Designing a minibinder for a PDZ domain of human multiple PDZ domain protein

The target was a PDZ domain from human multiple PDZ domain protein. Its binding site took in strands, helical residues and neighbouring loops.

Target sequence: HIELEKGSKGLGFSILDYQDPIDPASTVIIIRSLVPGGIAEKDGRLLPGDRLMFVNDVNLENSSLEEAVEALKGAPSGTVRIGVAKP

Starting minibinder, 94 residues: GIIMQKYRFESGDYKIEVVLKRIPKEKKGEYIYELTLAKRDLIKGGRFRPFFVEDYDDPDEMREVAKYMLKNSGFKVPDKAYEEVDKMVEILKQ

The predicted pose of the binder on its target:
Amino acid sequence: HIELEKGSKGLGFSILDYQDPIDPASTVIIIRSLVPGGIAEKDGRLLPGDRLMFVNDVNLENSSLEEAVEALKGAPSGTVRIGVAKP
Amino acid sequence: GIIMQKYRFESGDYKIEVVLKRIPKEKKGEYIYELTLAKRDLIKGGRFRPFFVEDYDDPDEMREVAKYMLKNSGFKVPDKAYEEVDKMVEILKQ
Repeated sequence: HIELEKGSKGLGFSILDYQDPIDPASTVIIIRSLVPGGIAEKDGRLLPGDRLMFVNDVNLENSSLEEAVEALKGAPSGTVRIGVAKP
Repeated sequence: GIIMQKYRFESGDYKIEVVLKRIPKEKKGEYIYELTLAKRDLIKGGRFRPFFVEDYDDPDEMREVAKYMLKNSGFKVPDKAYEEVDKMVEILKQ
């Protein structure tokens, strides 16, 4: 996993939900865009297209977009553990 | 209290919403600025679902991030949306 230091700002990326056209029950959360100069961009390990698997103890496999945003927003300041899968 | 500004526009089968909030901190005169970008599926219906939510101490930083994230959202964003972001930020700075 990747560890990022969350401060008063967010981690600096947007997400989207993707549903496989062949398997609509399969929903994935994908990193869409990175904020220039943000924490995620400066770290360099998170890239657009990466699948977001978990945030801290929250599993995001088959999660809704709302659940994923809540997990990212709700993560306490300090070290945030982020699980990603490369495409 | 909390002051909120919203702007909505359509992009293909989605309606996109930009929400900017000014939220007072414990210390008087200090604020957190919250940027939310959300989408609503116009075909399937339902509510706006956020896809980006972040806080800022500096409303000008929030302004620049809002514009960047809209431009790089994958949605078709009208030029007016960028103008409206500027207007909304100026209202929150008052």

On the target, the strands contributed F13 to D17 and R32 to L34, while the helical part of the site comprised L65, E66, V69 and K73. Loops supplied S8 to G12, V35 and P36. All structures and effects described here were computed, not measured. Each design was made from the best one so far, called the baseline. The first baseline was the starting binder, which could not be placed reliably on the target.

Design 1. F51P was predicted to make the binder looser than the baseline. The replacement put proline in the binder's fourth strand, and neither version had a dependable pose from which to read contacts. Proline lacks the backbone NH used in strand pairing, so it may have disturbed the strand. F51 stayed.

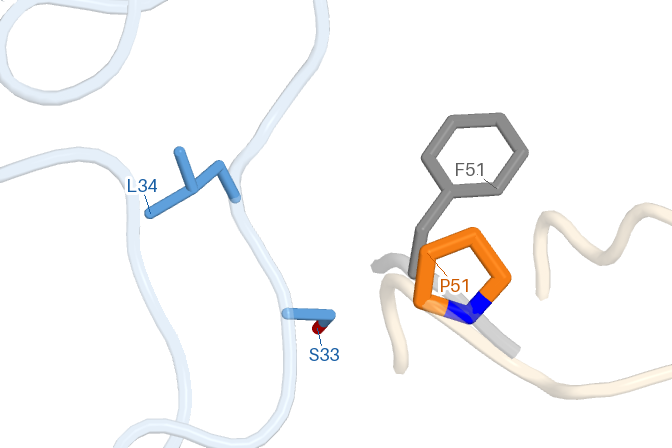
F51P near target S33 and L34, with the old binder laid onto the new pose, the old side chain gray, the new one orange and target residues blue. Throughout, dashed lines are the polar contacts of just the one model drawn; the text counts only contacts that most of the models share.

Design 2. Y68Q was about neutral for predicted affinity. The new glutamine, in the binder's first helix, lay against target P36, whereas the tyrosine's contacts were unknown because the baseline's placement was uncertain. Touching this target loop brought no evident advantage, and Y68 was retained.

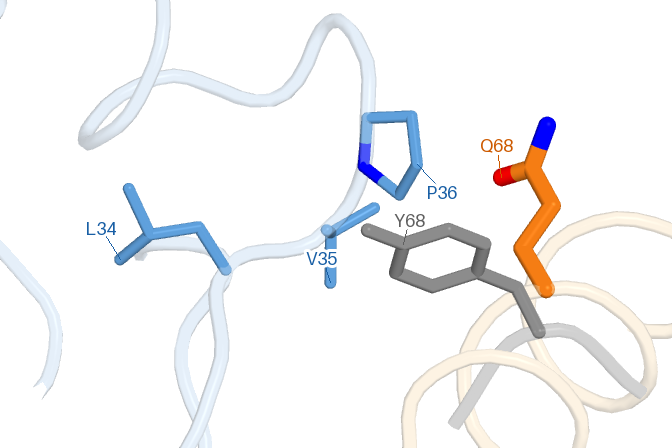
Y68Q beside target L34, V35 and P36.

Design 3. Binding after R49N was predicted to be stronger. The asparagine, in the fourth strand, only grazed target L65 and E66, and the arginine had no reliable contacts for comparison. So light a touch does not explain the gain, although the binder now had a defined position on the target. This design became the baseline.

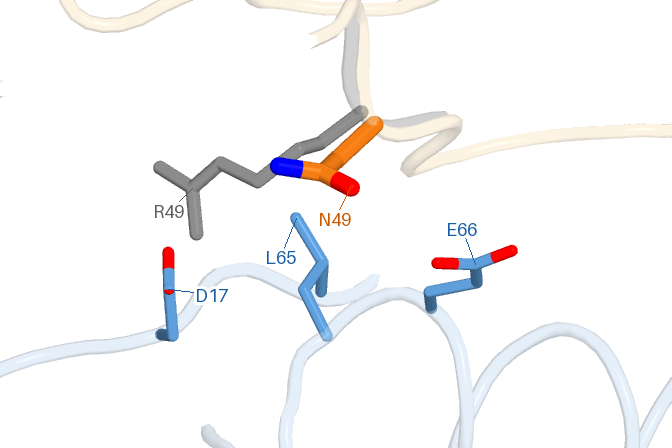
R49N with target D17, L65 and E66.

Design 4. Swapping in N72W was expected to leave an equally good binder. At this position in the first helix, both asparagine and tryptophan made a backbone hydrogen bond to target S33. A bond made through the main chain can survive a large change of side chain, which probably accounts for the tolerance. The replacement was not kept.

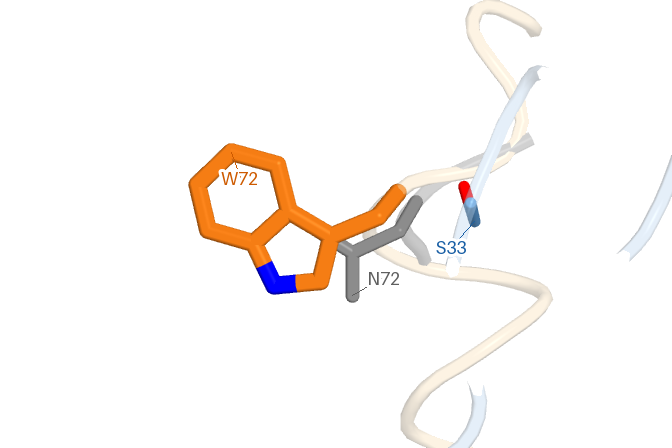
N72W next to target S33.

Design 5. V53D amounted to a large predicted improvement. Valine in the fourth strand had rested against target K73; aspartate kept that contact and added a salt bridge. Lysine has a hydrocarbon stem and a positively charged tip, and the gain plausibly came from giving that tip a negative partner, which valine could not offer. V53D was carried forward.

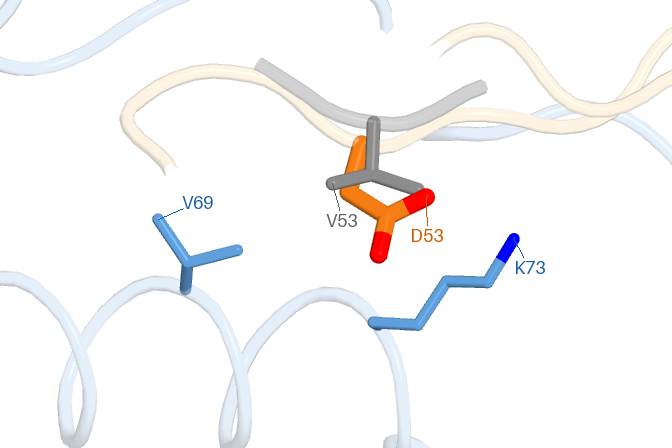
V53D with target V69 and K73.

Design 6. With T36I, the modelled interface was likely better than the baseline's. Neither residue at this third-strand position made a lasting contact with the target, and binder P50 lost its packing against target V69, so the contacts do not account for the gain. Isoleucine suits strands and is more hydrophobic than threonine, so it may have helped the binder's own fold. T36I joined the baseline.

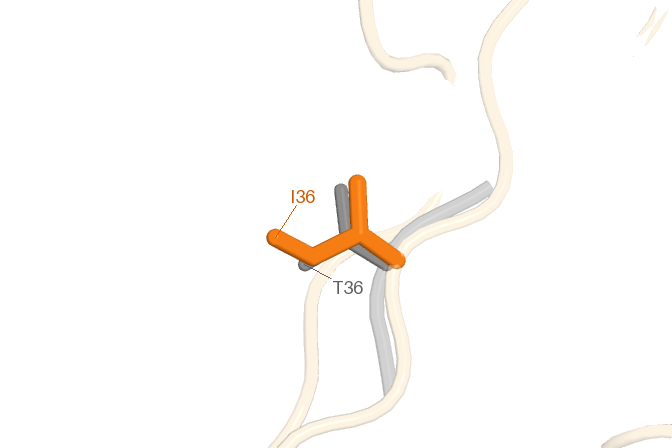
T36I, with no target residue close enough to be drawn.

Design 7. D53A was predicted to make a far looser binder. Alanine gave up the salt bridge to target K73 and only brushed that residue and target V69. Elsewhere, binder R47 lost its salt bridge to target E66, while binder P50 regained contact with target V69. The recovered packing apparently could not make up for the lost charge pairs, and D53 stayed.

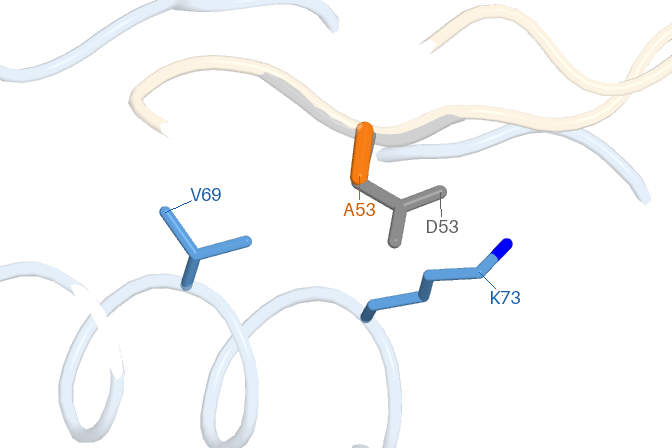
D53A with target V69 and K73.

Design 8. S73G sharply reduced predicted affinity. This binder loop position kept its backbone hydrogen bond to target R32, and binder N72 gained one to target S33. However, binder K39, F51 and F75 all lost their packing against target L16. Glycine makes a backbone more flexible, which may have unsettled the group of side chains around that leucine. Serine was retained.

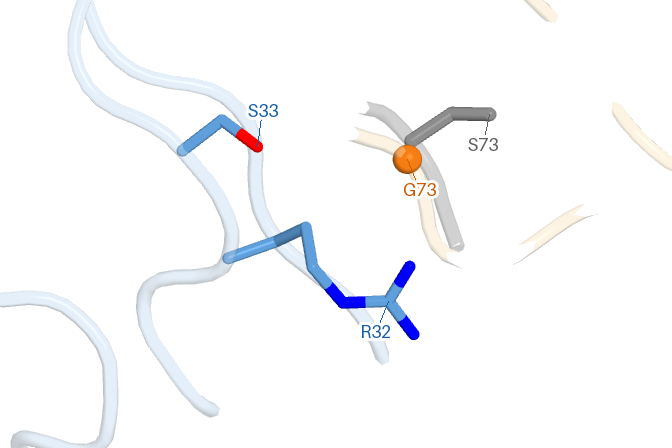
Binder S73G beside target R32 and S33.

Design 9. Computed binding after D53E was much weaker. Like aspartate, glutamate lay against target K73 and formed a salt bridge with it, so the contacts alone do not explain the drop. Glutamate is longer by one methylene group and may have reached the lysine only with less favourable geometry. Taken with valine and alanine, this suggested that the position needed both negative charge and short reach. D53 remained.

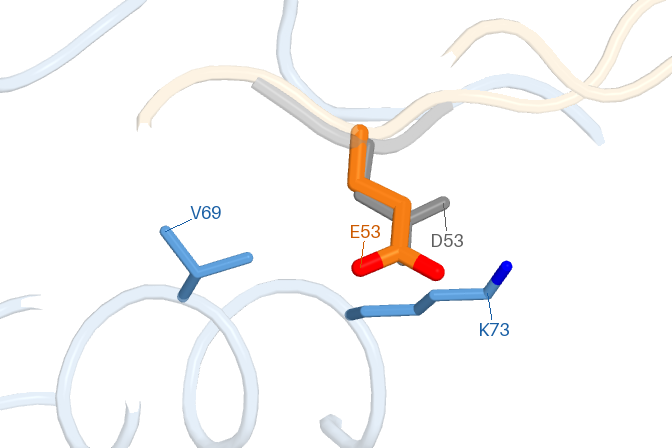
D53E with target V69 and K73.

Design 10. Swapping in V65F was expected to leave a far weaker binder. Valine in the binder's first helix had packed against target V35, whereas the phenylalanine version had no reliable placement. Both side chains are hydrophobic, so size was the likelier problem: an aromatic ring may not have fitted where a compact branched group had. The baseline was unchanged.

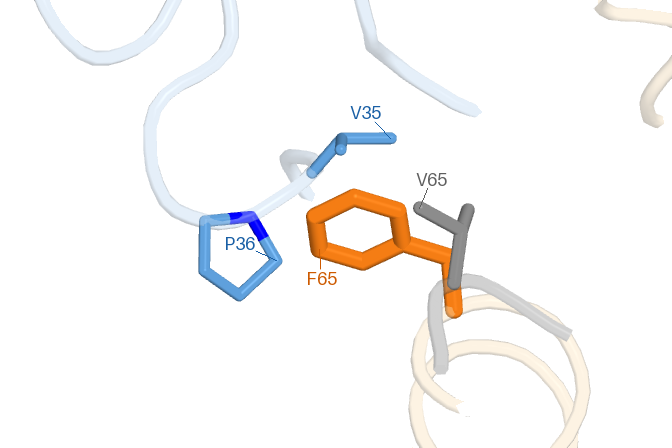
Binder V65F near target V35 and P36.

Design 11. P50Y+F52I+E54L was a large predicted setback. In the baseline's fourth strand, P50 had skimmed target L65 and V69, and F52 had packed against target F13, S14 and V35. Binder E54 had touched target G10 and hydrogen-bonded to the backbone of target L11 and G12. The new design had no dependable pose. A leucine side chain cannot make those bonds, isoleucine lacks the broad ring, and tyrosine adds bulk, but the loss could not be assigned to any one replacement. None was kept.

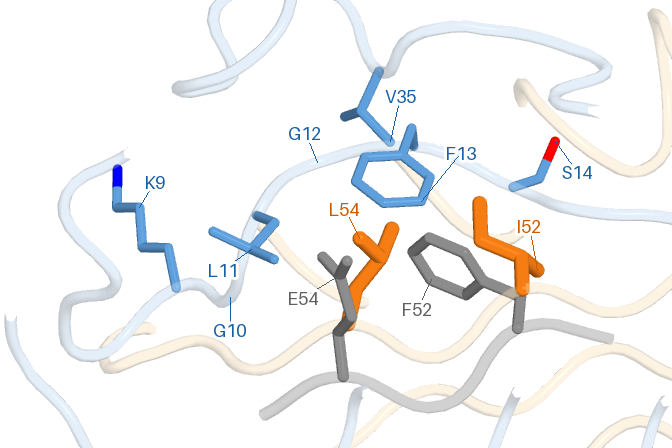
E54L and F52I with target K9 through S14 and V35.

Design 12. With S73R, the modelled interface was likely far worse than the baseline's. Serine in the binder loop had made a backbone hydrogen bond to target R32, and with arginine the binder's position became uncertain. A long, positive side chain may have crowded the loop or been repelled by target R32. Since glycine had also fared badly, the position seemed to favour a small residue without glycine's flexibility, and serine stayed.

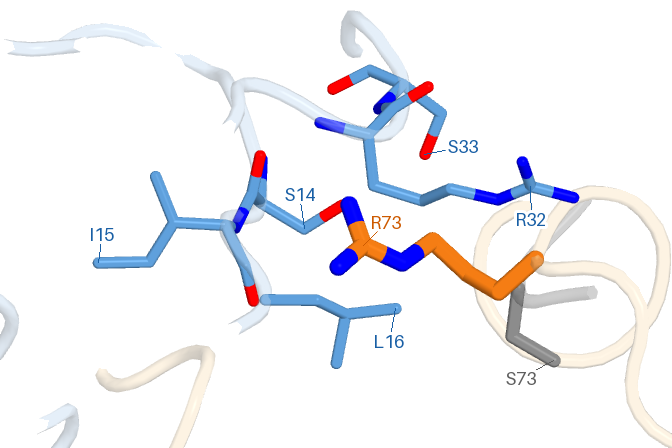
Binder S73R, laid onto the earlier design's pose, with target S14, I15, L16, R32 and S33.

Design 13. E10K+K39Y+N49K was predicted to make the binder tighter. Position 10, in the first strand, had no steady target contact before or after. In the third strand, K39 had packed against target L16 and formed a salt bridge with target D17; tyrosine kept the L16 contact, hydrogen-bonded to D17 and also reached target L65, which binder F51 no longer touched. Where binder N49 had only grazed target L65 and E66, lysine now lay against E66 and formed a salt bridge with D17. In effect, the charge pairing moved from position 39 to 49 while a ring met the two leucines. That exchange may explain the gain, though no replacement was tested alone. All three entered the baseline.

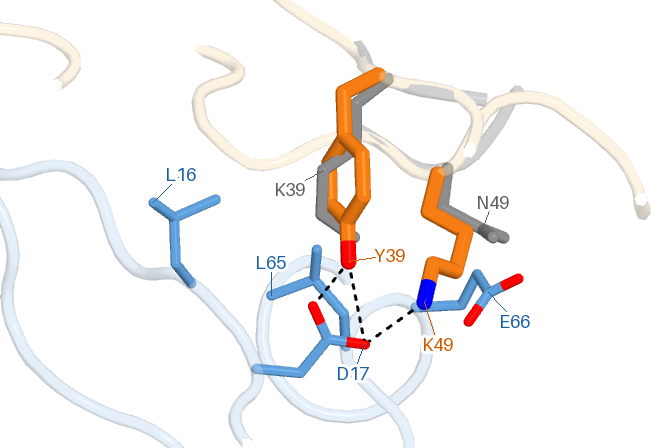
K39Y and N49K with target L16, D17, L65 and E66.

Design 14. Y14F left predicted affinity about the same. The replacement removed a hydroxyl group from a ring in the binder's second strand. Neither version made a persistent contact with the target, which was consistent with the lack of effect, and tyrosine was retained.

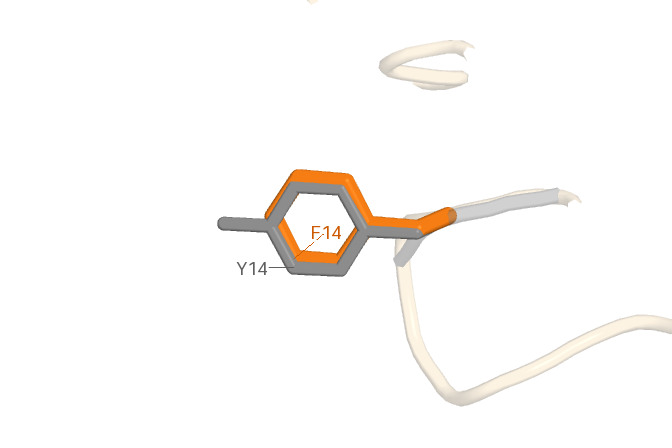
Binder Y14F, with no target residue near enough to appear.

Design 15. Binding after E34V+E54L+V65L was predicted to be much weaker. Binder E34, in the third strand, had formed a salt bridge with target K73. Binder E54 had engaged the target loop from G10 to G12, and binder V65 had rested on target V35. Afterwards the binder could not be placed with confidence. Losing two carboxylates with polar partners was a plausible cause, though the larger residue at binder position 65 may also have mattered. E54L had now appeared in two poor combinations, but never alone. The baseline stood.

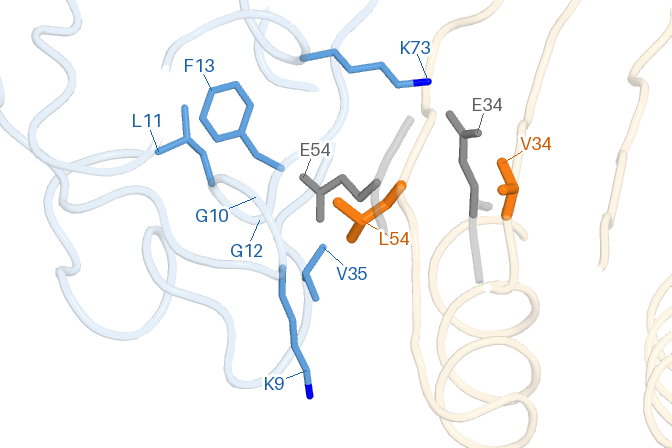
E54L and E34V with target K9 through F13, V35 and K73.

Design 16. Swapping in I3L was expected to leave the binder about as good as before. This first-strand position had no stable contact with the target as either isoleucine or leucine. The two are alike in size and hydrophobicity, so the fold probably accommodated both. I3 was kept.

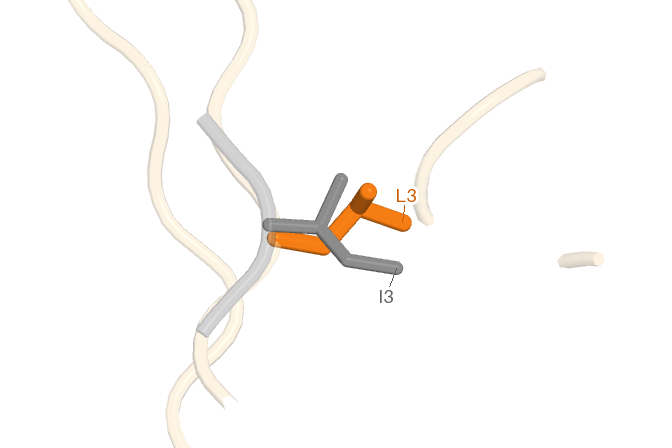
I3L, with no target residue within drawing range.

Design 17. K49W came out as a large predicted setback. Lysine had paired with target D17 and packed against target E66, while the tryptophan design had no trustworthy pose. A bulky, neutral ring cannot form that salt bridge and may have fitted poorly beside two acidic residues. Charge was probably not the whole story, because asparagine had outperformed arginine here in an earlier baseline; size and neighbouring residues may also have counted. K49 stayed.

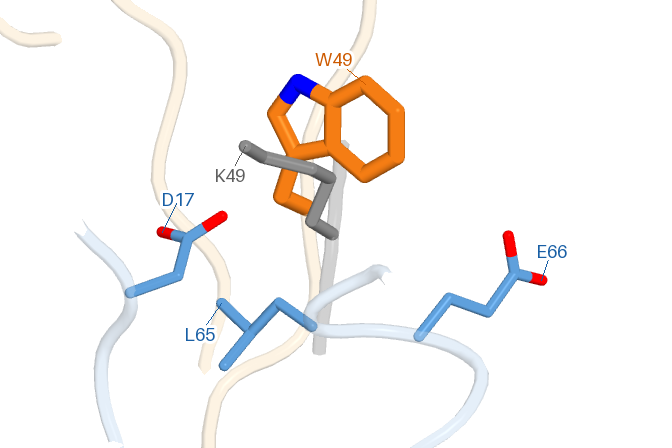
K49W with target D17, L65 and E66.

The best overall was design 13, which differed from the start by E10K+T36I+K39Y+R49K+V53D. It was predicted to bind far better than the starting binder, and its interface was modelled with confidence.

Final sequence: GIIMQKYRFKSGDYKIEVVLKRIPKEKKGEYIYELILAYRDLIKGGRFKPFFDEDYDDPDEMREVAKYMLKNSGFKVPDKAYEEVDKMVEILKQ

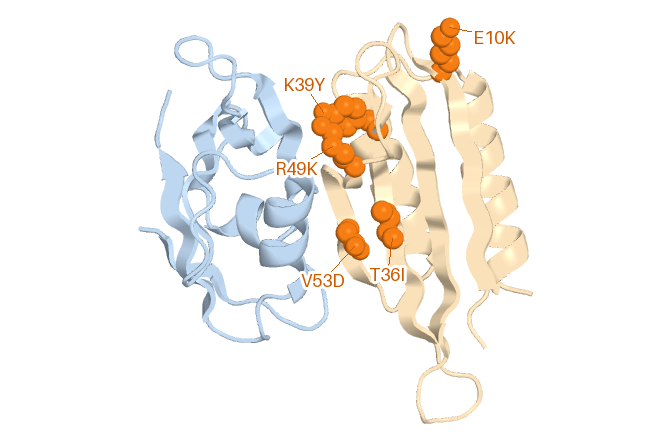
The whole final complex, with the target pale blue, the binder pale orange and side chains that differ from the start shown as orange spheres.

Against this target, the predictions favoured a binder that laid its fourth strand along a target strand. Binder F51 made a main-chain hydrogen bond with target I15 and packed against target L16, aromatic F52 met target F13, S14 and V35, and acidic E54 bonded to the backbone of target L11 and G12. The rings of binder Y39 and F75 also gathered around target L16. From the first helix, binder V65, Y68 and M69 offered hydrophobic surface to the target stretch from S33 to P36.

Complementary charges surrounded this core. The clearest predicted preference was for aspartate at binder position 53, facing target K73, which also paired with binder E34 and D55. Binder K49, R47 and E61 paired with target D17, E66 and K9, respectively. The predictions further favoured compact valine at binder position 65, serine at 73 and, away from the interface, isoleucine at 36. They argued against proline at binder position 51, a neutral or longer side chain at 53, large rings at 49 or 65, glycine or arginine at 73, and combined replacements that traded the glutamate at 54 for leucine.